Q: The target is a putative quinol monooxygenase from Acetobacteraceae: MSRIALIVTFEVRPGCHAALLDLMRRHAAACLADEPGLERFDVLEAMDAAGRPDPLRLMLYEVFRDQAAREAHWAKPRHEATKAAFAPLIEGRSSQLCRLGPD

The starting nanobody, numbered sequentially along its chain, is: QVQLVETGGGLVQPGGSLRLSCTASGFTSSAAYSTWYRQAPGKQRELVAVIVDRVGITNYTDSVRGRFTISRDNTKNMVYLQMNSLKPEDTAVYYCNVFGSPSWGQGTQVTVSS

Here is the predicted structure of the unmutated complex.
């Protein structure tokens, strides 16, 4: 029914931006390949107004068909494994679950 | 599909060591990370260790931290788990996995008997 968006913000440990970016890009691609309810998974590199990168911040934009698709994504063994992999690369993480408007 | 073969398990006394090996094949690109899981009798499979393949950064479940070491040989597409100071509670079937593959190998039995 209503699509669900998840916005994730990472506080990246200094020196770990490239590793986290590579990990999350590969994770996003794998999720999109085998989770039919996952409609979008963008890995966003933060930048300032001049377009210069901020290597201490990385964001994710995920869109699920519905709440069941989000729960299925969270239940995948890949989700737990990816969290364990990125934990040493970050200093913090926050997320916001959002209802996405109609198409 | 990815095929996973685990070896190196066995029977060992408490305080002993074992080194597990995992061969992954059928993989068309380098893995982002590799993992070891274990499943004790009557319990769910649980994550034990992870290595981010290209950079070698590792993480472990608390019960094995300091005793187990995950490593990878990228040239041979091999993943290892060095298990030291083994305890009876480490008794389980150990499985490797790569980058969230839905396929599992047969696993390798580790038994730590007092």
């Amino acid at each position: 029914m209503s699509r669900i968006a998840l916005i994730v913000t990472f506080e990246v440990r200094p020196g770990c931006h490239a590793a986290l970016l590579d990990l999350m890009r590969r994770h996003a691609a794998a999720c999109l390949a085998d989770e039919p309810g996952l409609e979008r998974f963008d890995v966003l590199e933060a930048m300032d107004a001049a377009g210069r990168p901020d290597p201490l911040r990385l964001m994710l934009y995920e869109v699920f068909r519905d709440q069941a698709a989000r729960e299925a994504h969270w239940a995948k063994p890949r989700h737990e494994a990816t969290k364990a992999a990125f934990a040493p690369l970050i200093e913090g993480r926050s997320s916001q679950l959002c209802r996405l408007g109609p198409d | 599909q990815v095929q996973l073969v685990e070896t190196g398990g066995g029977l060992v006394q408490p305080g002993g060591s074992l080194r597990l090996s995992c061969t992954a094949s059928g993989f068309t690109s380098s893995a982002a990370y590799s993992t070891w899981y274990r499943q004790a009798p009557g319990k769910q499979r649980e994550l034990v260790a992870v290595i981010v393949d290209r950079v070698g950064i590792t993480n472990y479940t608390d019960s094995v931290r300091g005793r187990f070491t995950i490593s990878r040989d990228n040239t041979k597409n091999m993943v290892y788990l060095q298990m030291n100071s083994l305890k009876p509670e480490d008794t389980a079937v150990y499985y490797c996995n790569v980058f969230g593959s839905p396929s599992w190998g047969q696993g390798t039995q580790v038994t730590v008997s007092s």

A: Every structure and binding effect here is computed, not measured.

Q: The first round puts threonine in place of the nanobody's Ser30 (CDR1) and tyrosine in place of Val52 (CDR2). Ser30 hydrogen-bonds to target Arg26 through backbone and side chain; Val52 rests on target Ala85. What happens?

A: Predicted affinity decreases, so the starting design remains the template, the best so far. Thr30 keeps only the backbone bond. Tyr52 leaves Ala85 for target Ala19, Asp22 and Leu89, and the new contacts may not repay those lost.

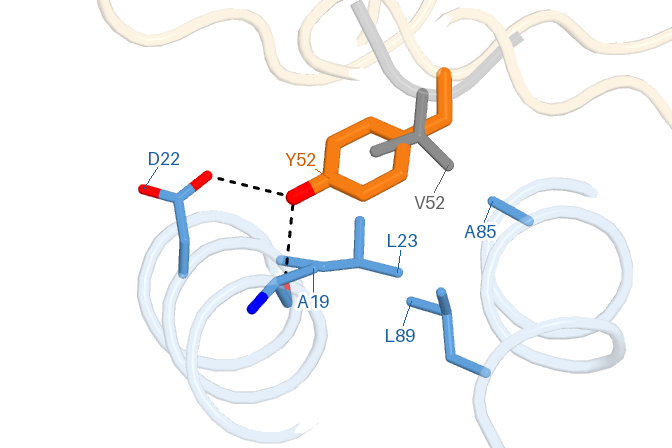
Tyrosine in place of Val52 near target Ala19, Asp22, Ala85 and Leu89, with old side chains gray, new ones orange and target residues blue. In every panel, a dashed line is a polar contact in that particular model; the discussion ignores those that don't recur across predictions.

Q: What about leucine in place of Ala32, which lies against target Arg26, and asparagine in place of Val52?

A: The design ranks about level, and the template stays. Leu32 adds target Leu23, while Asn52 loses Ala85; the two may cancel.

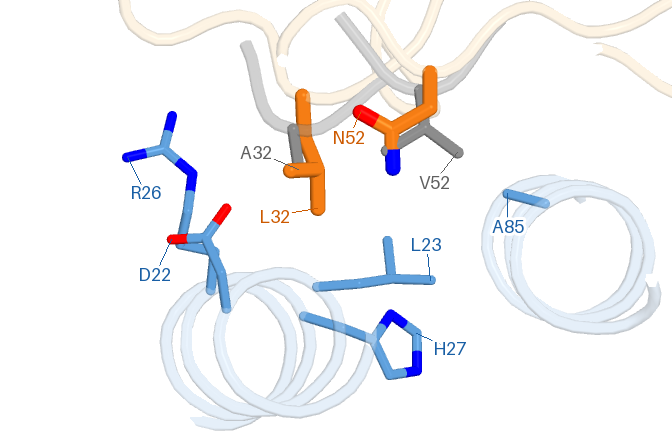
Leucine at 32 and asparagine at 52, with target Leu23, Arg26 and Ala85.

Q: Next is leucine in place of Thr35, which grazes target Ala81, and lysine in place of Arg54, which has no steady contact.

A: The modelled interface improves, and both edits enter the template. Leu35 packs against Ala81, and the nanobody's Ala31 gains a backbone hydrogen bond to target Arg26. Lys54 sits near that like-charged arginine, so the nonpolar packing seems the likelier help.

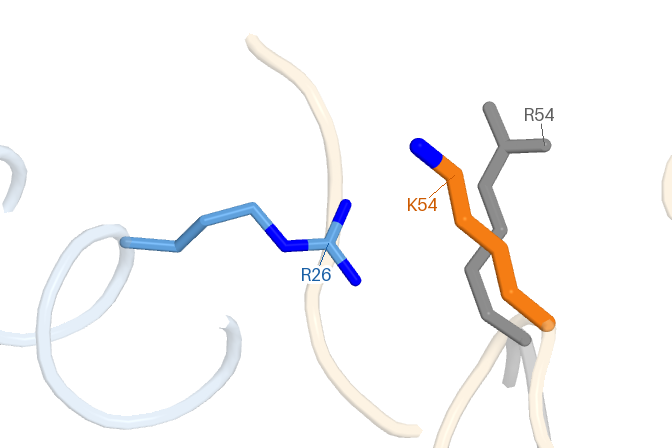
Lysine in place of Arg54, with target Arg26.

Q: And glutamine in place of Ala32, phenylalanine in place of Val50, and isoleucine in place of Gly100 in CDR3? Val50 touches target Ala85; Gly100 skims target Pro77, Arg78 and Ala81.

A: Predicted affinity decreases sharply, and no reliable binding arrangement emerges. All three side chains grow, so crowding is plausible.

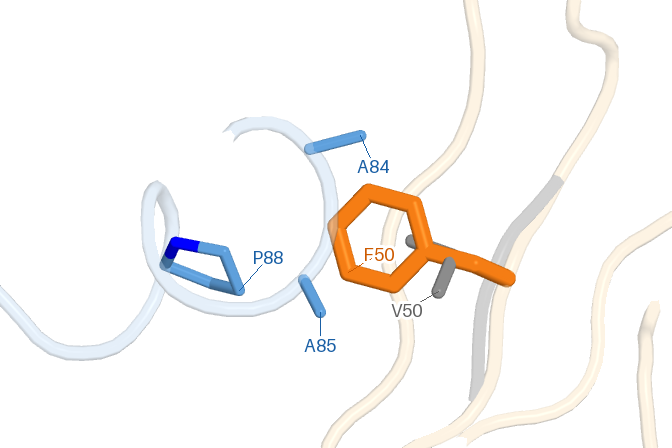
Phenylalanine in place of Val50, overlaid on the template's pose, with target Ala84, Ala85 and Pro88.

Q: Suppose aspartate goes in place of Ala32, glutamate in place of Tyr33, and tyrosine in place of Val55. Tyr33 contacts target Leu23, Ala81, Thr82 and Ala85, hydrogen-bonding to Thr82; Val55 touches target Ala19.

A: This is predicted to destabilize the complex greatly, leaving its geometry uncertain. A charge probably suits Tyr33's mostly nonpolar site poorly, though the other edits could contribute.

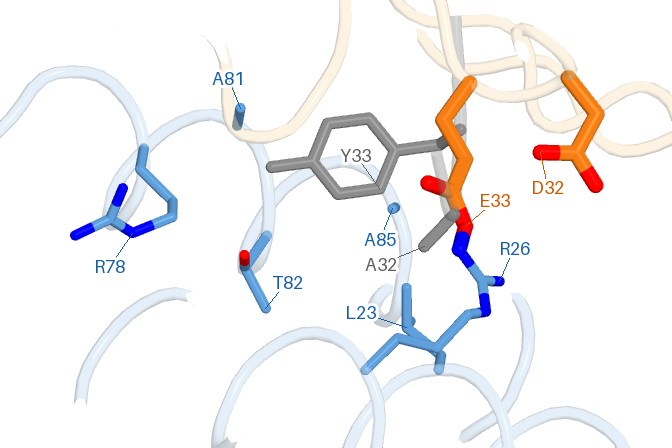
Glutamate at 33 and aspartate at 32, with target Leu23, Arg26, Thr82 and Ala85.

Q: How does aspartate in place of Ala32 fare with isoleucine in place of Leu35 and tyrosine in place of Asp53, which just brushes target Arg26?

A: It ranks far lower, without a dependable model of the complex. Aspartate could in principle pair with Arg26, but neither design carrying it at 32 shows a benefit.

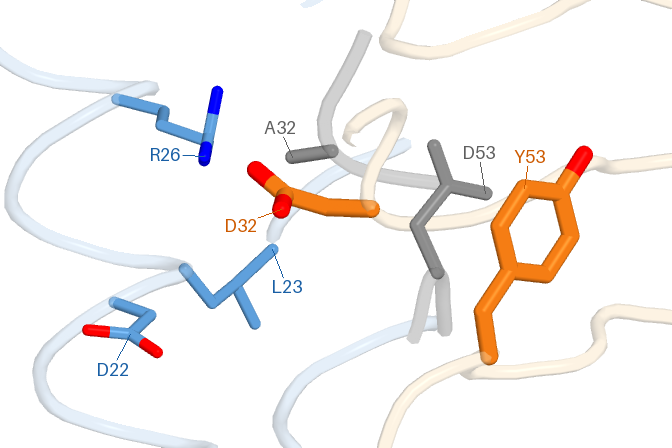
Aspartate at 32 and tyrosine at 53, with target Asp22, Leu23 and Arg26.

Q: Now leucine goes in place of Ser30, only lightly touching target Arg26 here, and tryptophan in place of Leu35, on target Ala81.

A: The modelled interface deteriorates severely, and the nanobody's placement is unclear. Tryptophan may be too large for the space over Ala81.

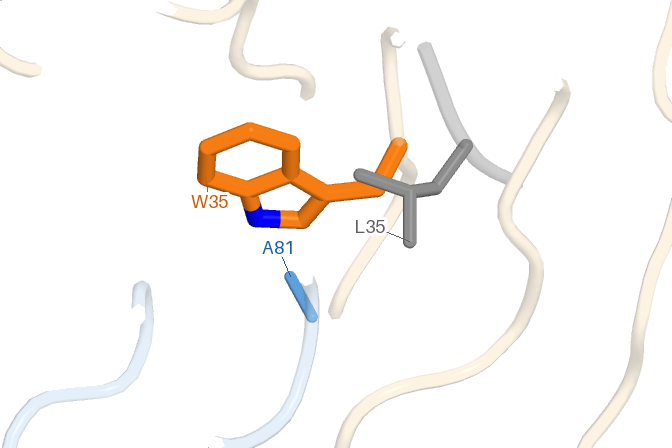
Tryptophan in place of Leu35, with target Ala81.

Q: What of glutamate in place of Leu35, isoleucine in place of Val52, and arginine in place of Gly100? These sit by target Ala81, Ala85 and Arg78, respectively.

A: Predicted affinity decreases steeply, with no trustworthy pose. Glutamate brings charge to a nonpolar contact, and arginine may crowd or repel Arg78. The template is unchanged.

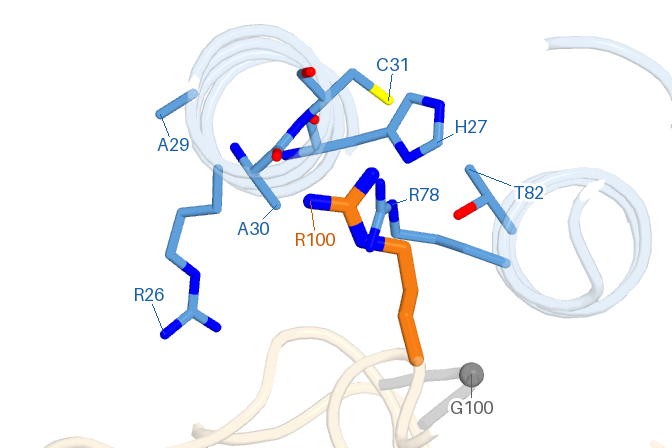
Arginine in place of Gly100, overlaid on the template's pose, with target Arg26, His27 and Arg78.

Q: Then comes proline in place of Ala32, against target Arg26, and serine in place of Lys54, near that same arginine.

A: The pair is predicted to stabilize the complex and joins the template. Pro32 keeps the Arg26 contact and Ser54 grazes target Ala19 and Asp22, though Ala31's hydrogen bond goes. Proline may stiffen CDR1, and serine removes a likely repulsion; either could be responsible.

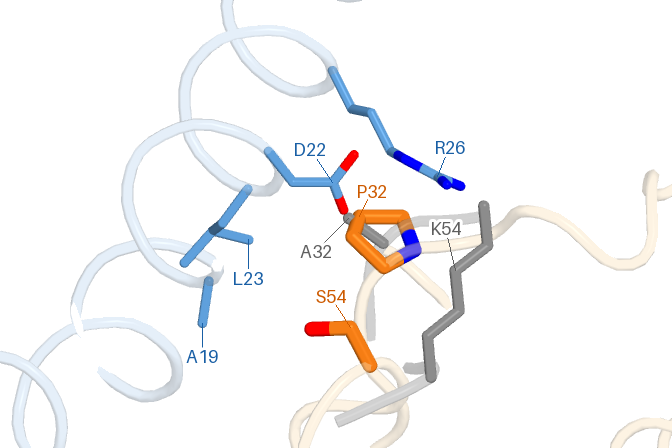
Proline at 32 and serine at 54, with target Ala19, Asp22 and Arg26.

Q: And proline in place of Ala31, now just skimming target Arg26, with threonine in place of Ser101, which lacks a steady contact?

A: Predicted affinity is essentially unchanged, and neither edit is kept. Their contacts stay as they were, suggesting peripheral positions.

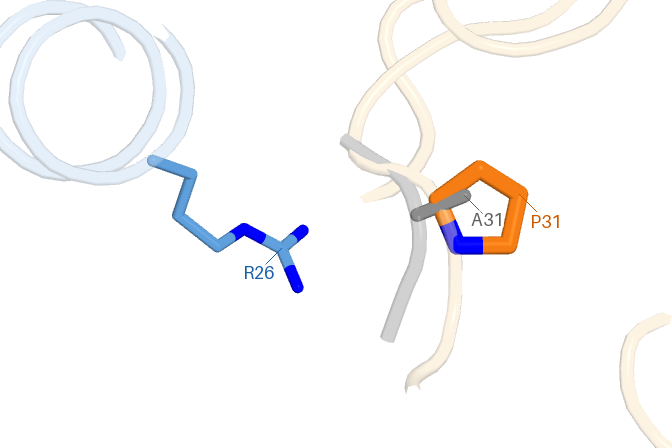
Proline in place of Ala31, with target Arg26.

Q: Consider leucine in place of Tyr33, glutamine in place of Ser54, and isoleucine in place of Val55. Tyr33 bonds to target Thr82, while the other two lie by target Ala19.

A: The design ranks much lower and has no convincing docked structure. Leucine is nonpolar but lacks tyrosine's ring and hydroxyl, which may both matter, although the edit is not isolated.

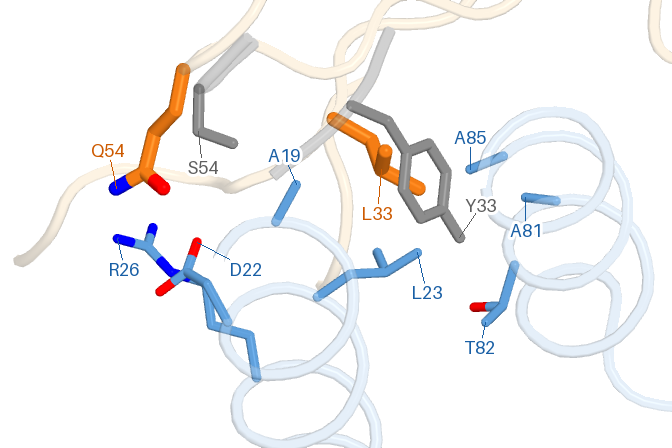
Leucine at 33 and glutamine at 54, with target Ala19, Leu23, Thr82 and Ala85.

Q: What follows from isoleucine in place of Pro32, on target Arg26, and proline in place of Phe99? That CDR3 ring lies against target Arg26, His27, Ala30 and Arg78.

A: The modelled interface deteriorates greatly. Ile32 adds target Leu23, but Pro99 holds no steady contact, and the nanobody's Ser30 loses its backbone bond to Arg26. Removing the broad aromatic face is probably the main cost.

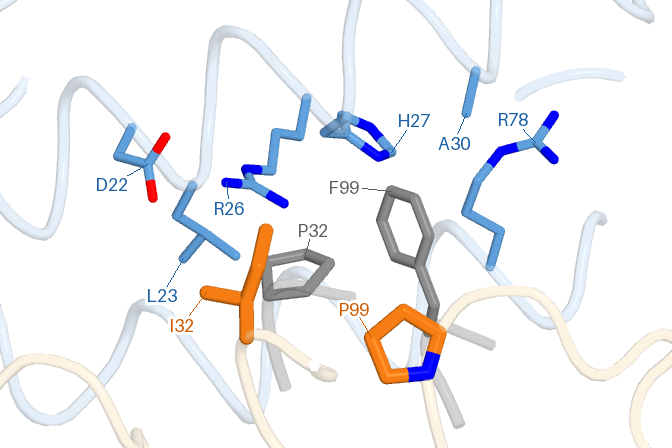
Isoleucine at 32 and proline at 99, with target Leu23, Arg26, His27 and Ala30.

Q: Next are aspartate in place of Ser34, asparagine in place of Asp53, and aspartate in place of Pro102. None of the old residues touches the target steadily.

A: Predicted affinity increases, and the template takes all three. Asp34 and Asn53 make no steady contact, while Asp102 brushes target Lys76 and Pro77. The nanobody's Leu47 now packs on target Ala84, and its Asn59 hydrogen-bonds to that residue's backbone. Attraction to Lys76 may help, but the contacts do not clearly explain the gain.

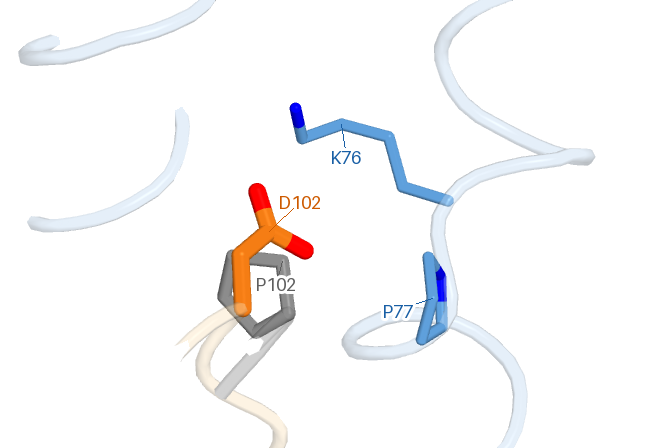
Aspartate in place of Pro102, with target Lys76 and Pro77.

Q: How about phenylalanine in place of both Pro32 and Gly100? Pro32 now touches target Leu23 and Arg26, and Gly100 shares a backbone hydrogen bond with target Arg78.

A: They are predicted to destabilize the complex strongly. Phe32 trades Leu23 for target Asp22, and Phe100 loses the bond, merely grazing target Ala30. The nanobody's Ser30 and Tyr33 also lose hydrogen bonds, suggesting that the rings displace the loops.

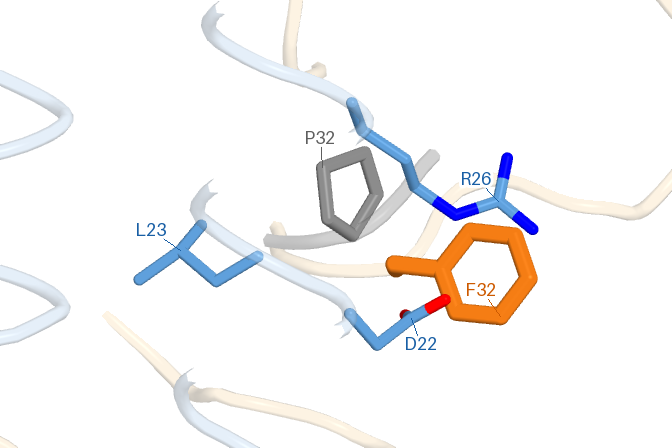
Phenylalanine in place of Pro32, with target Asp22, Leu23 and Arg26.

Q: And valine in place of both Ser30, whose backbone bonds to target Arg26, and Pro32, on target Leu23 and Arg26?

A: That ranks lower. Both valines retain those contacts, but the nanobody's Leu47 leaves target Ala84. The contacts explain little; loop shape may be involved.

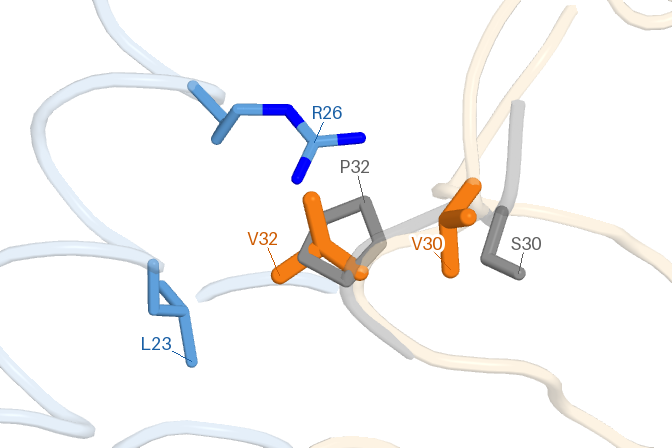
Valines at 30 and 32, with target Leu23 and Arg26.

Q: What about isoleucine in place of Val52, on target Ala85, and leucine in place of Phe99, on target Arg26, His27 and Ala30?

A: Predicted affinity decreases substantially. Ile52 adds target Leu23, but Leu99 only skims target Arg78, and the nanobody's Leu47 again leaves Ala84. Leucine apparently cannot cover what the ring does.

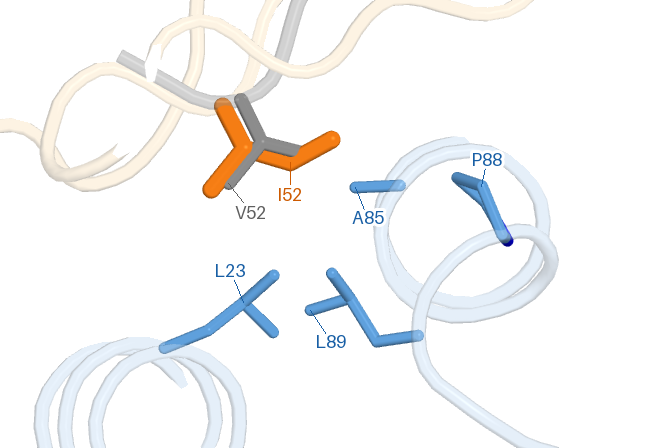
Isoleucine in place of Val52, with target Leu23, Ala85, Pro88 and Leu89.

Q: Which design is best overall?

A: The template carrying Pro32, Asp34, Leu35, Asn53, Ser54 and Asp102, which ranks far higher than the start and has a confidently modelled interface: QVQLVETGGGLVQPGGSLRLSCTASGFTSSAPYDLWYRQAPGKQRELVAVIVNSVGITNYTDSVRGRFTISRDNTKNMVYLQMNSLKPEDTAVYYCNVFGSDSWGQGTQVTVSS

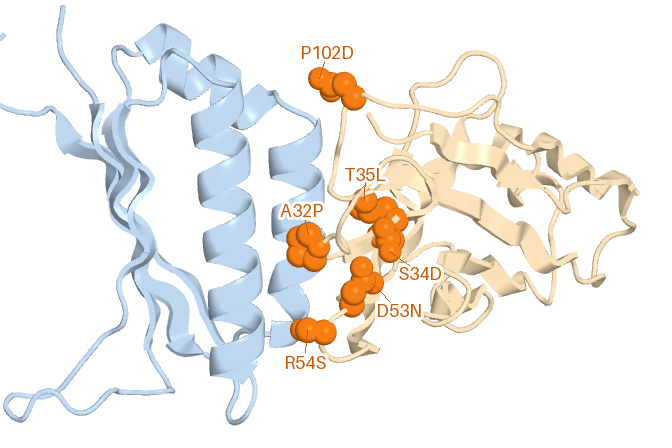
The final complex, with target pale blue, nanobody pale orange and side chains that differ from the start as orange spheres.

Q: What does this target want from a binder?

A: The predictions favor two aromatic anchors on its helices: Tyr33 among target Leu23, Ala81, Thr82 and Ala85, hydrogen-bonded to Thr82, and Phe99 against target Arg26, His27 and Ala30.

Around them, they favor modest nonpolar side chains. The nanobody's Pro32 meets Leu23 and Arg26, its Leu35 covers Ala81, its Leu47, Val50 and Val52 cover Ala84 and Ala85, its Val55 touches Ala19, and its Ile57 rests on Pro88 and Leu89. The nanobody's Ser30, Asn59 and Gly100 add hydrogen bonds to Arg26, Ala84 and Arg78, respectively.

Since edits come in groups, individual blame is tentative, but the predictions argue against replacing either anchor, enlarging Gly100, putting bulky rings or negative charge at 32 or 35, and placing positive charge near target Arg26.